# A nanobody against the ribosomal silencing factor RsfS

The starting design is a nanobody that sets all three binding loops against RsfS from a Pseudomonadales bacterium.

Target: MNSTQLSQLAVHALEEMKGQDIVCLNVQELTQITDYMVIVTGTSTTHLRSLAEELTRQVKEAGQAILGDEGRDSAEWILVDLGGVVVHIMLARTRALYSLEDLWNFGSKPGEVPVPPAVKDED

Starting nanobody: QVQLVESGGGLVRTGGSLRLSCAASGSFSKLNAMKWYRQAPGLQREWIATIYNNGRVDYASSVEGRFTGSRENEETVYLYLNNLEPEDTAVYYCEVFDLIIRKSYWGQGTQVTVSS

Co-folded model of the target and the binder:
Amino acid sequence: MNSTQLSQLAVHALEEMKGQDIVCLNVQELTQITDYMVIVTGTSTTHLRSLAEELTRQVKEAGQAILGDEGRDSAEWILVDLGGVVVHIMLARTRALYSLEDLWNFGSKPGEVPVPPAVKDED
Amino acid sequence: QVQLVESGGGLVRTGGSLRLSCAASGSFSKLNAMKWYRQAPGLQREWIATIYNNGRVDYASSVEGRFTGSRENEETVYLYLNNLEPEDTAVYYCEVFDLIIRKSYWGQGTQVTVSS
């Protein structure tokens, strides 16, 4: 499975588990370690762990190794390393704090940032 | 490998100023946060400032208003130390936090000494 196919599998698994605001970025120009970065927001620490568990399960079923994961204990920011894809599973506040989609680049525009929803929904 | 070089430390009188630099090189991600810490003799390392990937800076309350962090690019940040007091005497460390792989790398530190 190539990195593009692996990234699509990861996004699909996260969508099935109702992960929010899923973004997949090609990071080959930013690092030599991986090809794609997938970012997803979960609603709670339990949701983050469930996202990580289901992602891991589906990737293993597809015959891919999991190279590592970190952050399951506190579950405010879980990293799952799939090799050609790195998946960031984050609470909304942690994701906003680090702004992983924003790039600071002198002489270039900032990295792409998801456009906020046009309509604010209240719960 | 990732290499961090802090520089700009030295001896300065109370009320003086210094500019510290941190330059990172090697195989780390351009998407990073760079952080400043200090460690006085016999004390634990203290967080001072975080310079995020987009140039935003958060400060510890102990230094807010006196210290200013800035980012030149993905590899280099500065820490401007103003109105220095003897209590600011410490080894100042830089950390590069690779946001793509969630991994930190540390420099060896630069000594700042503030005399009365």

Numbering is sequential along each chain. CDR1 touches target L30, T31, M37 and L100. CDR2 meets the helical region around target Y98. CDR3 stretches from that tyrosine across the strand residues W77, L79 and H88 to a loop carrying V27 and I33.

All structures and changes in binding here are computed predictions, unconfirmed by measurement. Each trial mutates the template, the best design so far, and is compared with it.

## The CDR1 edge and the CDR3 tip

Trial 1: What does S29L+R56G do?

Prediction: The design ranks far lower. In the template, binder S29 hydrogen-bonds to target T31, and binder R56 to the backbone of target L97. Neither new residue has a side chain able to do this, a possible cause, though no reliable pose emerges.

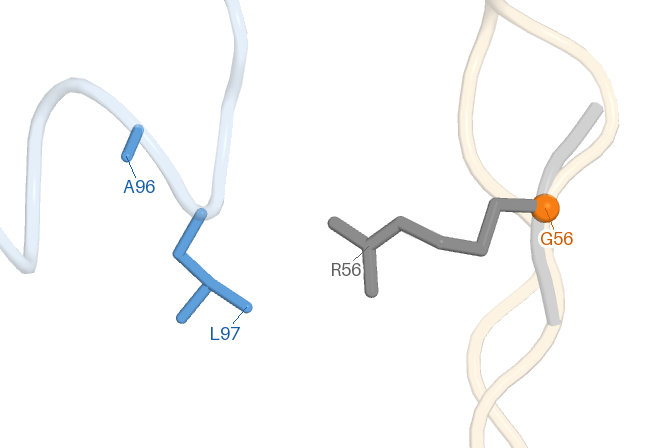
R56G near target A96 and L97, overlaid on the template's pose, with the old side chain gray, the new residue orange and the target blue. These views use one predicted model apiece and draw its polar contacts as dashes; a bond that most other predictions lack is treated as absent in the text.

Trial 2: How does N54S+L99I fare?

Prediction: It ranks lower. Binder N54 only grazes the target, while binder L99 rests against target Y98 and L100. Isoleucine branches nearer the backbone and may fit less well, but the variant's placement is uncertain.

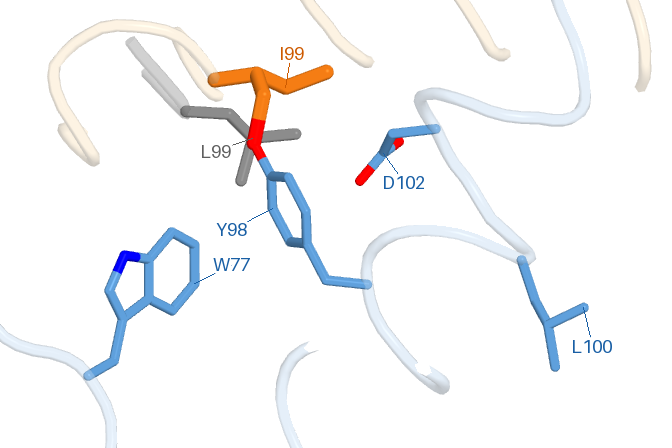
L99I with target W77, Y98 and L100.

Trial 3: What follows from S29T+I100L?

Prediction: Predicted affinity decreases sharply. Binder I100 lies against target V27, L30 and T31, with a backbone hydrogen bond to H88. Both mutations preserve the general chemistry, and without a dependable pose the drop goes unexplained.

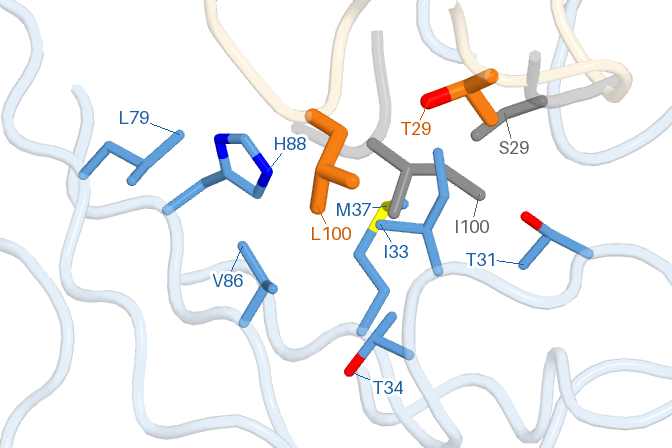
I100L and S29T with target T31, M37 and H88.

Trial 4: And S29D+L99S?

Prediction: This pair ranks much lower and cannot be placed with confidence. Serine removes most of the nonpolar surface that met target Y98 and L100, and aspartate brings charge beside target T31. Either could be costly.

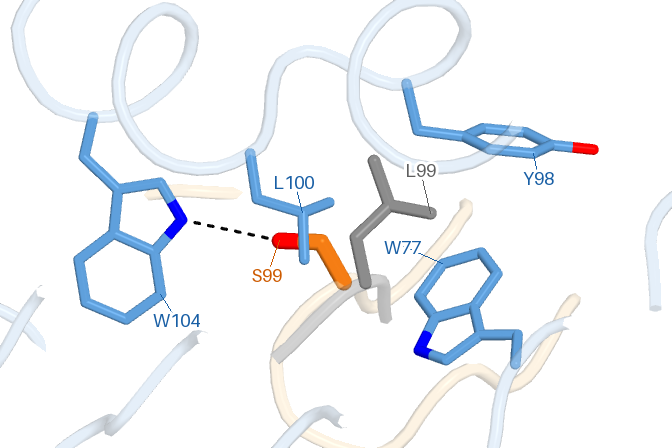
L99S with target Y98 and L100.

Trial 5: What about D98E+L99P?

Prediction: A large decrease in predicted affinity results, with no trustworthy pose. Binder D98 only brushes target I33. Proline replaces the leucine against target Y98 and restricts the backbone, which might distort CDR3.

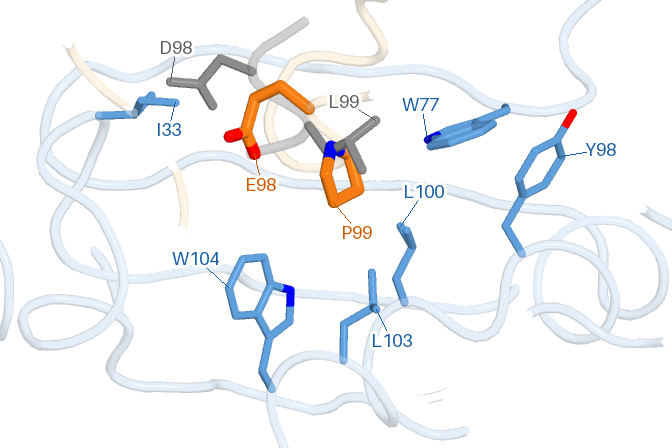
L99P and D98E with target I33, Y98 and L100.

## Around target W77

Trial 6: What happens with F97Y+R102K?

Prediction: Predicted affinity increases, and this becomes the template. Binder Y97 contacts target W77 and Y98, as phenylalanine did. Binder K102 keeps arginine's packing on target W77 and L79, adding a salt bridge to E70 and a hydrogen bond to the W77 backbone. Lysine's hydrocarbon stem and charged tip seem suited to this mixed surface, though the mutations are not tested separately.

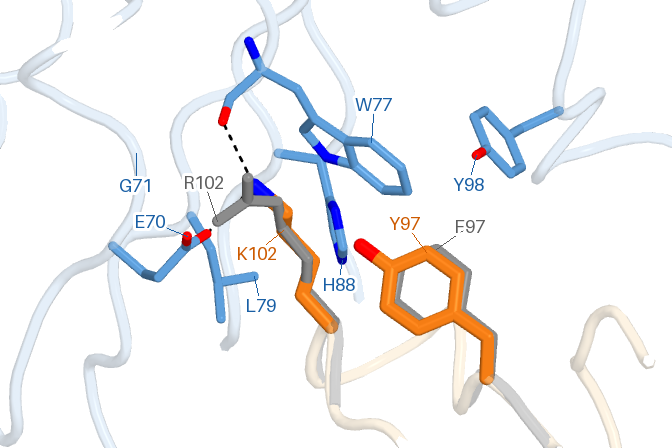
R102K and F97Y with target E70, W77, L79 and Y98.

Trial 7: Where does Y52R+K102A rank?

Prediction: Far below the template. Alanine cannot make the salt bridge to target E70, and arginine replaces a binder ring that lay against target L97 and Y98. Both losses plausibly matter, but the pose is unresolved.

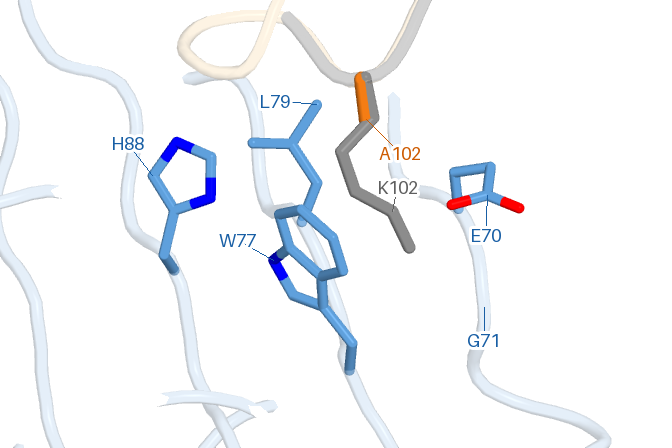
K102A overlaid on the template's pose, with target E70, W77 and L79.

## CDR2 and the helical region

Trial 8: How does K30N+Y52M compare?

Prediction: Predicted affinity decreases steeply, and no convincing pose appears. Binder K30 lies along target L30, their backbones hydrogen-bonded. Asparagine could keep that bond but offers less packing surface, while methionine removes the ring beside target Y98.

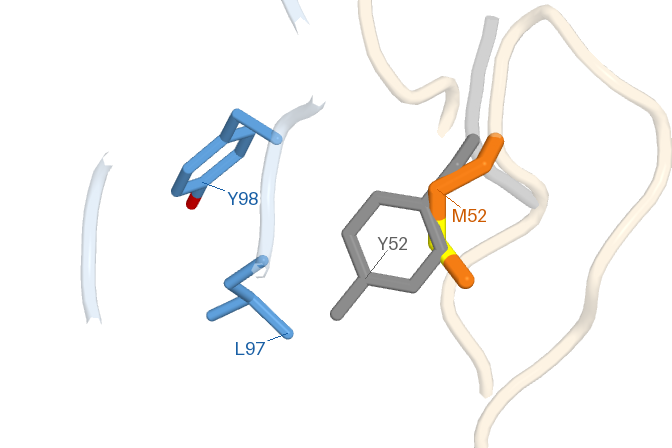
Y52M overlaid on the template's pose, with target L97 and Y98.

Trial 9: What does Y52F+Y97R bring?

Prediction: The variant ranks much lower. The binder shifts, and its R97 forms a salt bridge with the target's terminal D123 in place of packing on W77 and Y98. Binder F52 keeps target Y98 but trades L97 for L103, and binder N53 loses its hydrogen bond to target S99. The new charge pair apparently does not repay these losses.

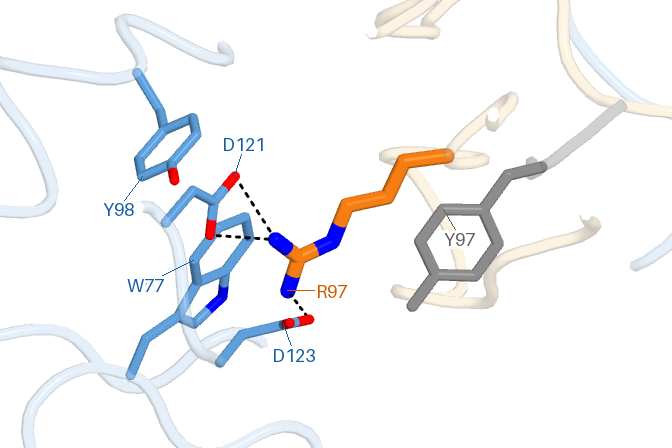
Y97R with target W77, Y98 and D123.

Trial 10: What is the effect of N54D+I101V?

Prediction: Predicted affinity decreases greatly. Aspartate could be repelled by the nearby target D102, and valine shortens the binder side chain touching target I33. Both ideas are tentative, since the pose is unreliable.

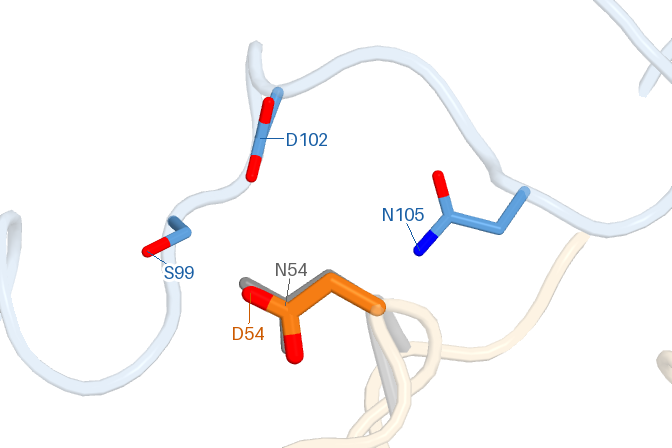
N54D overlaid on the template's pose, with target S99 and D102.

Trial 11: How about N53W+Y97F?

Prediction: It ranks higher and becomes the template, keeping K102. Binder N53 hydrogen-bonded to the target S99 backbone. W53 instead bonds to the target Y98 backbone and covers S99, D102 and L103, so its broad ring and NH donor may both help. The restored binder F97 still contacts target W77 and Y98.

The pose also moves. Binder A33 now touches target Y98, binder K35 hydrogen-bonds to it, and binder R56 bonds to target S99, while binder L99 leaves target L100.

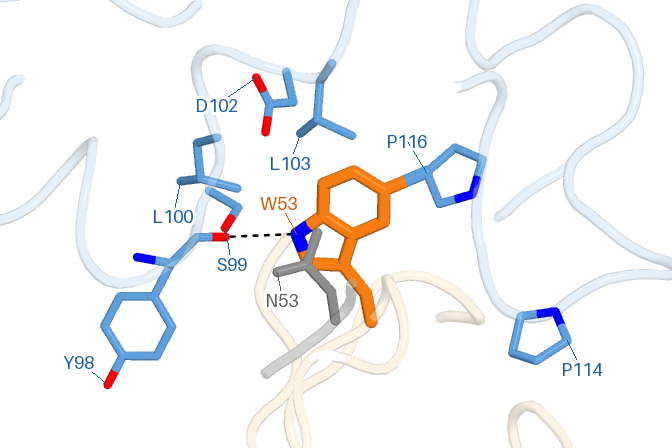
N53W with target Y98, S99, D102 and L103.

## From target Y98 to the patch at V27

Trial 12: What comes of S29D+K35R?

Prediction: The rank falls a long way, and the pose is uncertain. Binder S29 now only skims target L30 and T31. Arginine's bulkier tip may not reproduce binder K35's hydrogen bond to target Y98, but S29D also appeared in trial 4 and could contribute.

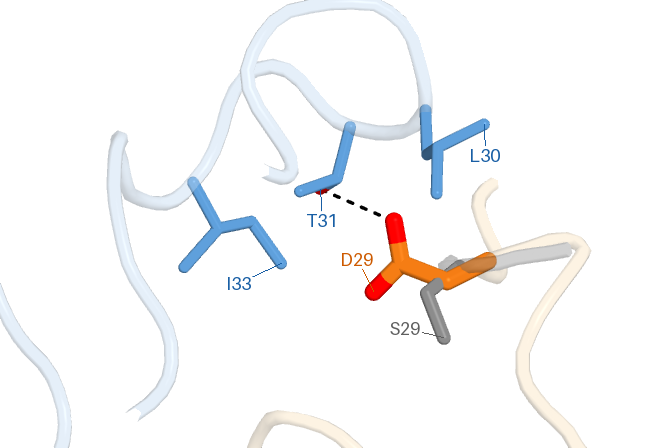
S29D with target L30, T31 and I33.

Trial 13: How does Y52T+I100L perform?

Prediction: Predicted affinity decreases. Binder L100 keeps isoleucine's contacts and adds target T34 and M37, and binder W53 and R56 gain hydrogen bonds to the target backbone. However, binder T52 misses target L97, and binder K30 loses its backbone bond to target L30. Extra contacts need not mean a better fit.

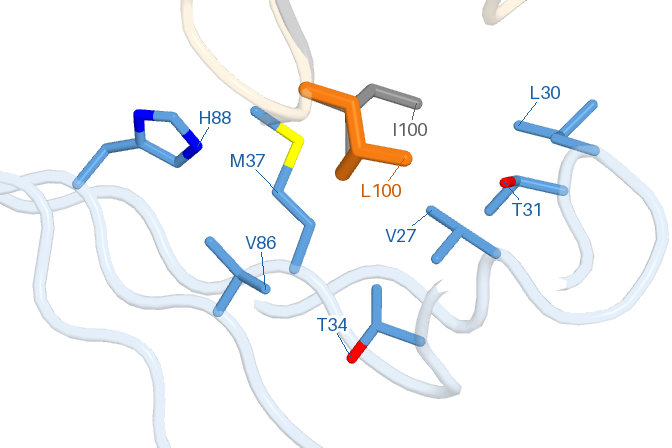
I100L with target V27, T31, T34 and M37.

Trial 14: What about F97I+L99F?

Prediction: This design ranks far lower. It removes the binder ring against target W77 and Y98 and puts one where leucine met Y98. Shape may matter beyond hydrophobicity, though no credible pose shows how.

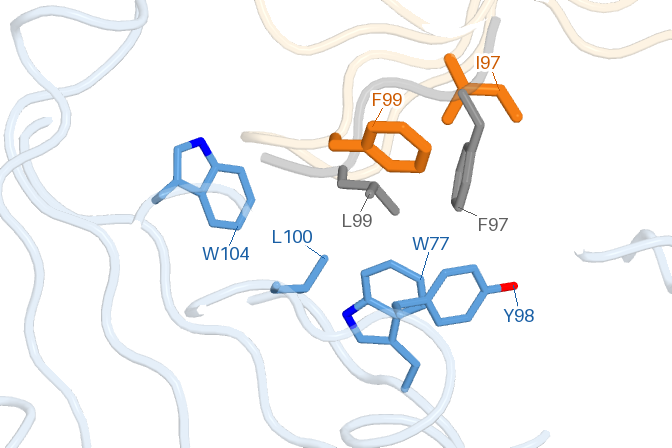
L99F and F97I with target W77 and Y98.

Trial 15: What does N54R+I100V change?

Prediction: Predicted affinity decreases substantially. In a shifted pose, binder R54 only grazes target D102, forming no salt bridge. Binder V100 keeps target T31 and the backbone bond to H88 but exchanges V27 for M37, suggesting valine is too short to span the patch.

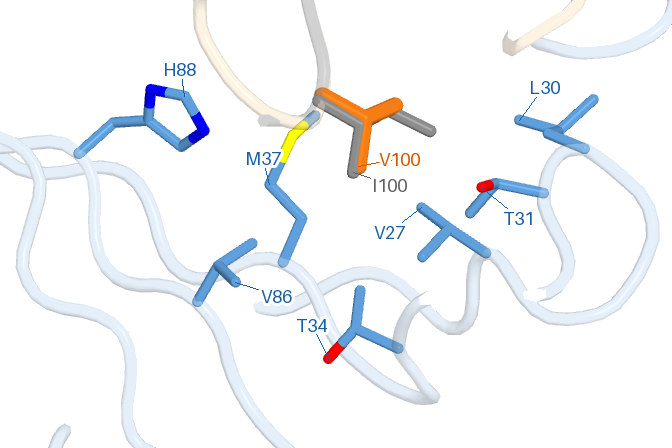
I100V with target V27, T31, M37 and H88.

Trial 16: And W53N+I100V?

Prediction: It ranks much lower. The pose moves, and of tryptophan's partners binder N53 retains only target L103. Binder V100 keeps its backbone bond but swaps target V27 and T31 for M37. Binder A33 leaves target Y98, while binder L99 regains target L100. Both smaller side chains may contribute to the drop.

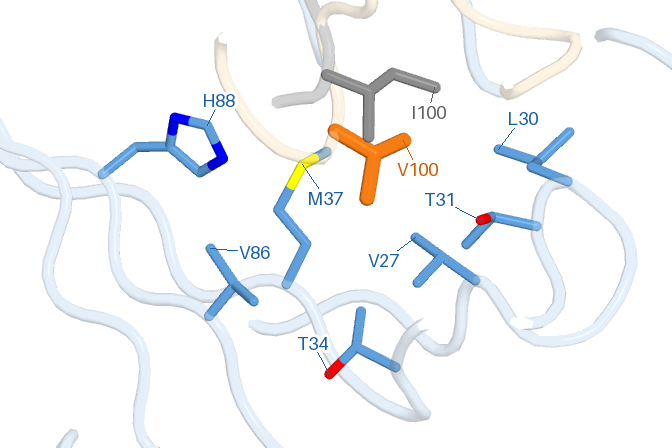
I100V with target V27, T31 and M37.

## The CDR2 rings and the CDR1 edge

Trial 17: How does Y52M+W53F fare?

Prediction: The variant ranks lower. Binder M52 touches target Y98 but loses L97. Binder F53 contacts target S99, L103 and F106, yet lacks the NH to bond to the Y98 backbone. A new hydrogen bond from binder N54 to target D102 seems insufficient compensation.

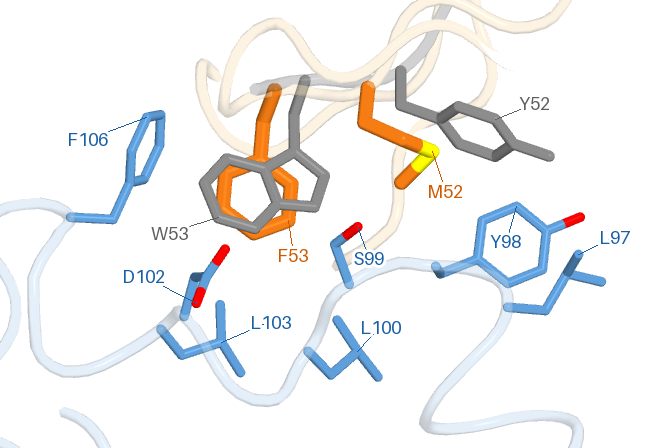
W53F and Y52M with target L97, Y98, S99 and L103.

Trial 18: What results from S29K+K30Y?

Prediction: Predicted affinity decreases markedly. The binder repositions, with K29 forming a salt bridge to target D81 and Y30 touching target L79. The backbone bond to target L30 disappears, as do binder L31's contact with target M37 and binder I100's with target T31. As in trial 9, a new salt bridge accompanies lost packing.

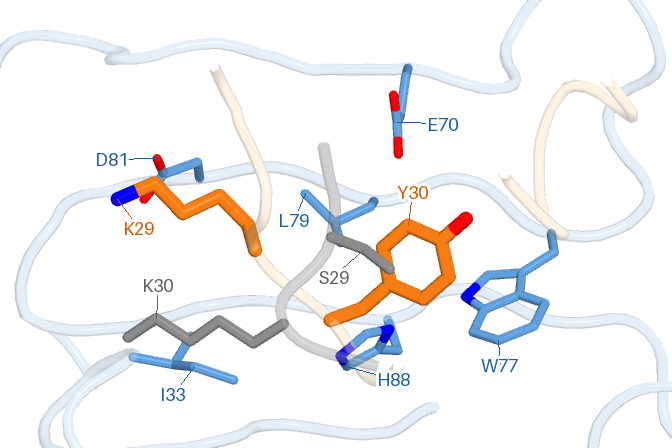
K30Y and S29K, with the old binder overlaid on the new pose, near target L79 and D81.

## The whole interface

The best design comes from trial 11 and differs from the start by N53W+R102K. It ranks far higher than the start, and its predicted interface is moderately confident.

Final nanobody: QVQLVESGGGLVRTGGSLRLSCAASGSFSKLNAMKWYRQAPGLQREWIATIYWNGRVDYASSVEGRFTGSRENEETVYLYLNNLEPEDTAVYYCEVFDLIIKKSYWGQGTQVTVSS

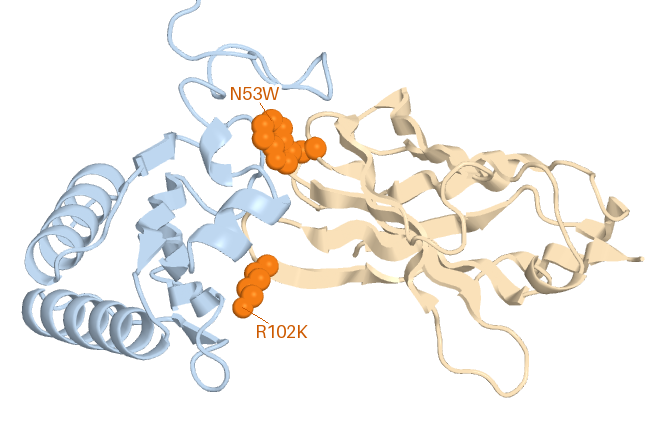
The final complex, with the target pale blue, the binder pale orange and the changed side chains as orange spheres.

Because mutations come in pairs, individual preferences are inferences. The predictions favor surrounding target Y98 with binder A33, Y52, L99 and an aromatic ring at 97, plus a hydrogen bond from K35. Beside these, they favor tryptophan at binder 53 to cover target S99 and L103 and bond to the backbone, with R56 supplying further hydrogen bonds.

At binder 102 they favor lysine, lying across target W77 and L79 to reach E70. Near the target's V27 to I33 loop, they favor isoleucines at binder 100 and 101, leucine at 31, and intact backbone bonds from binder 30 to target L30 and binder 100 to target H88.

They disfavor pairs that replace binder Y52 or L99, remove the ring at 97, or shrink residues 53, 100 or 102, as well as new salt bridges that come at the expense of established packing.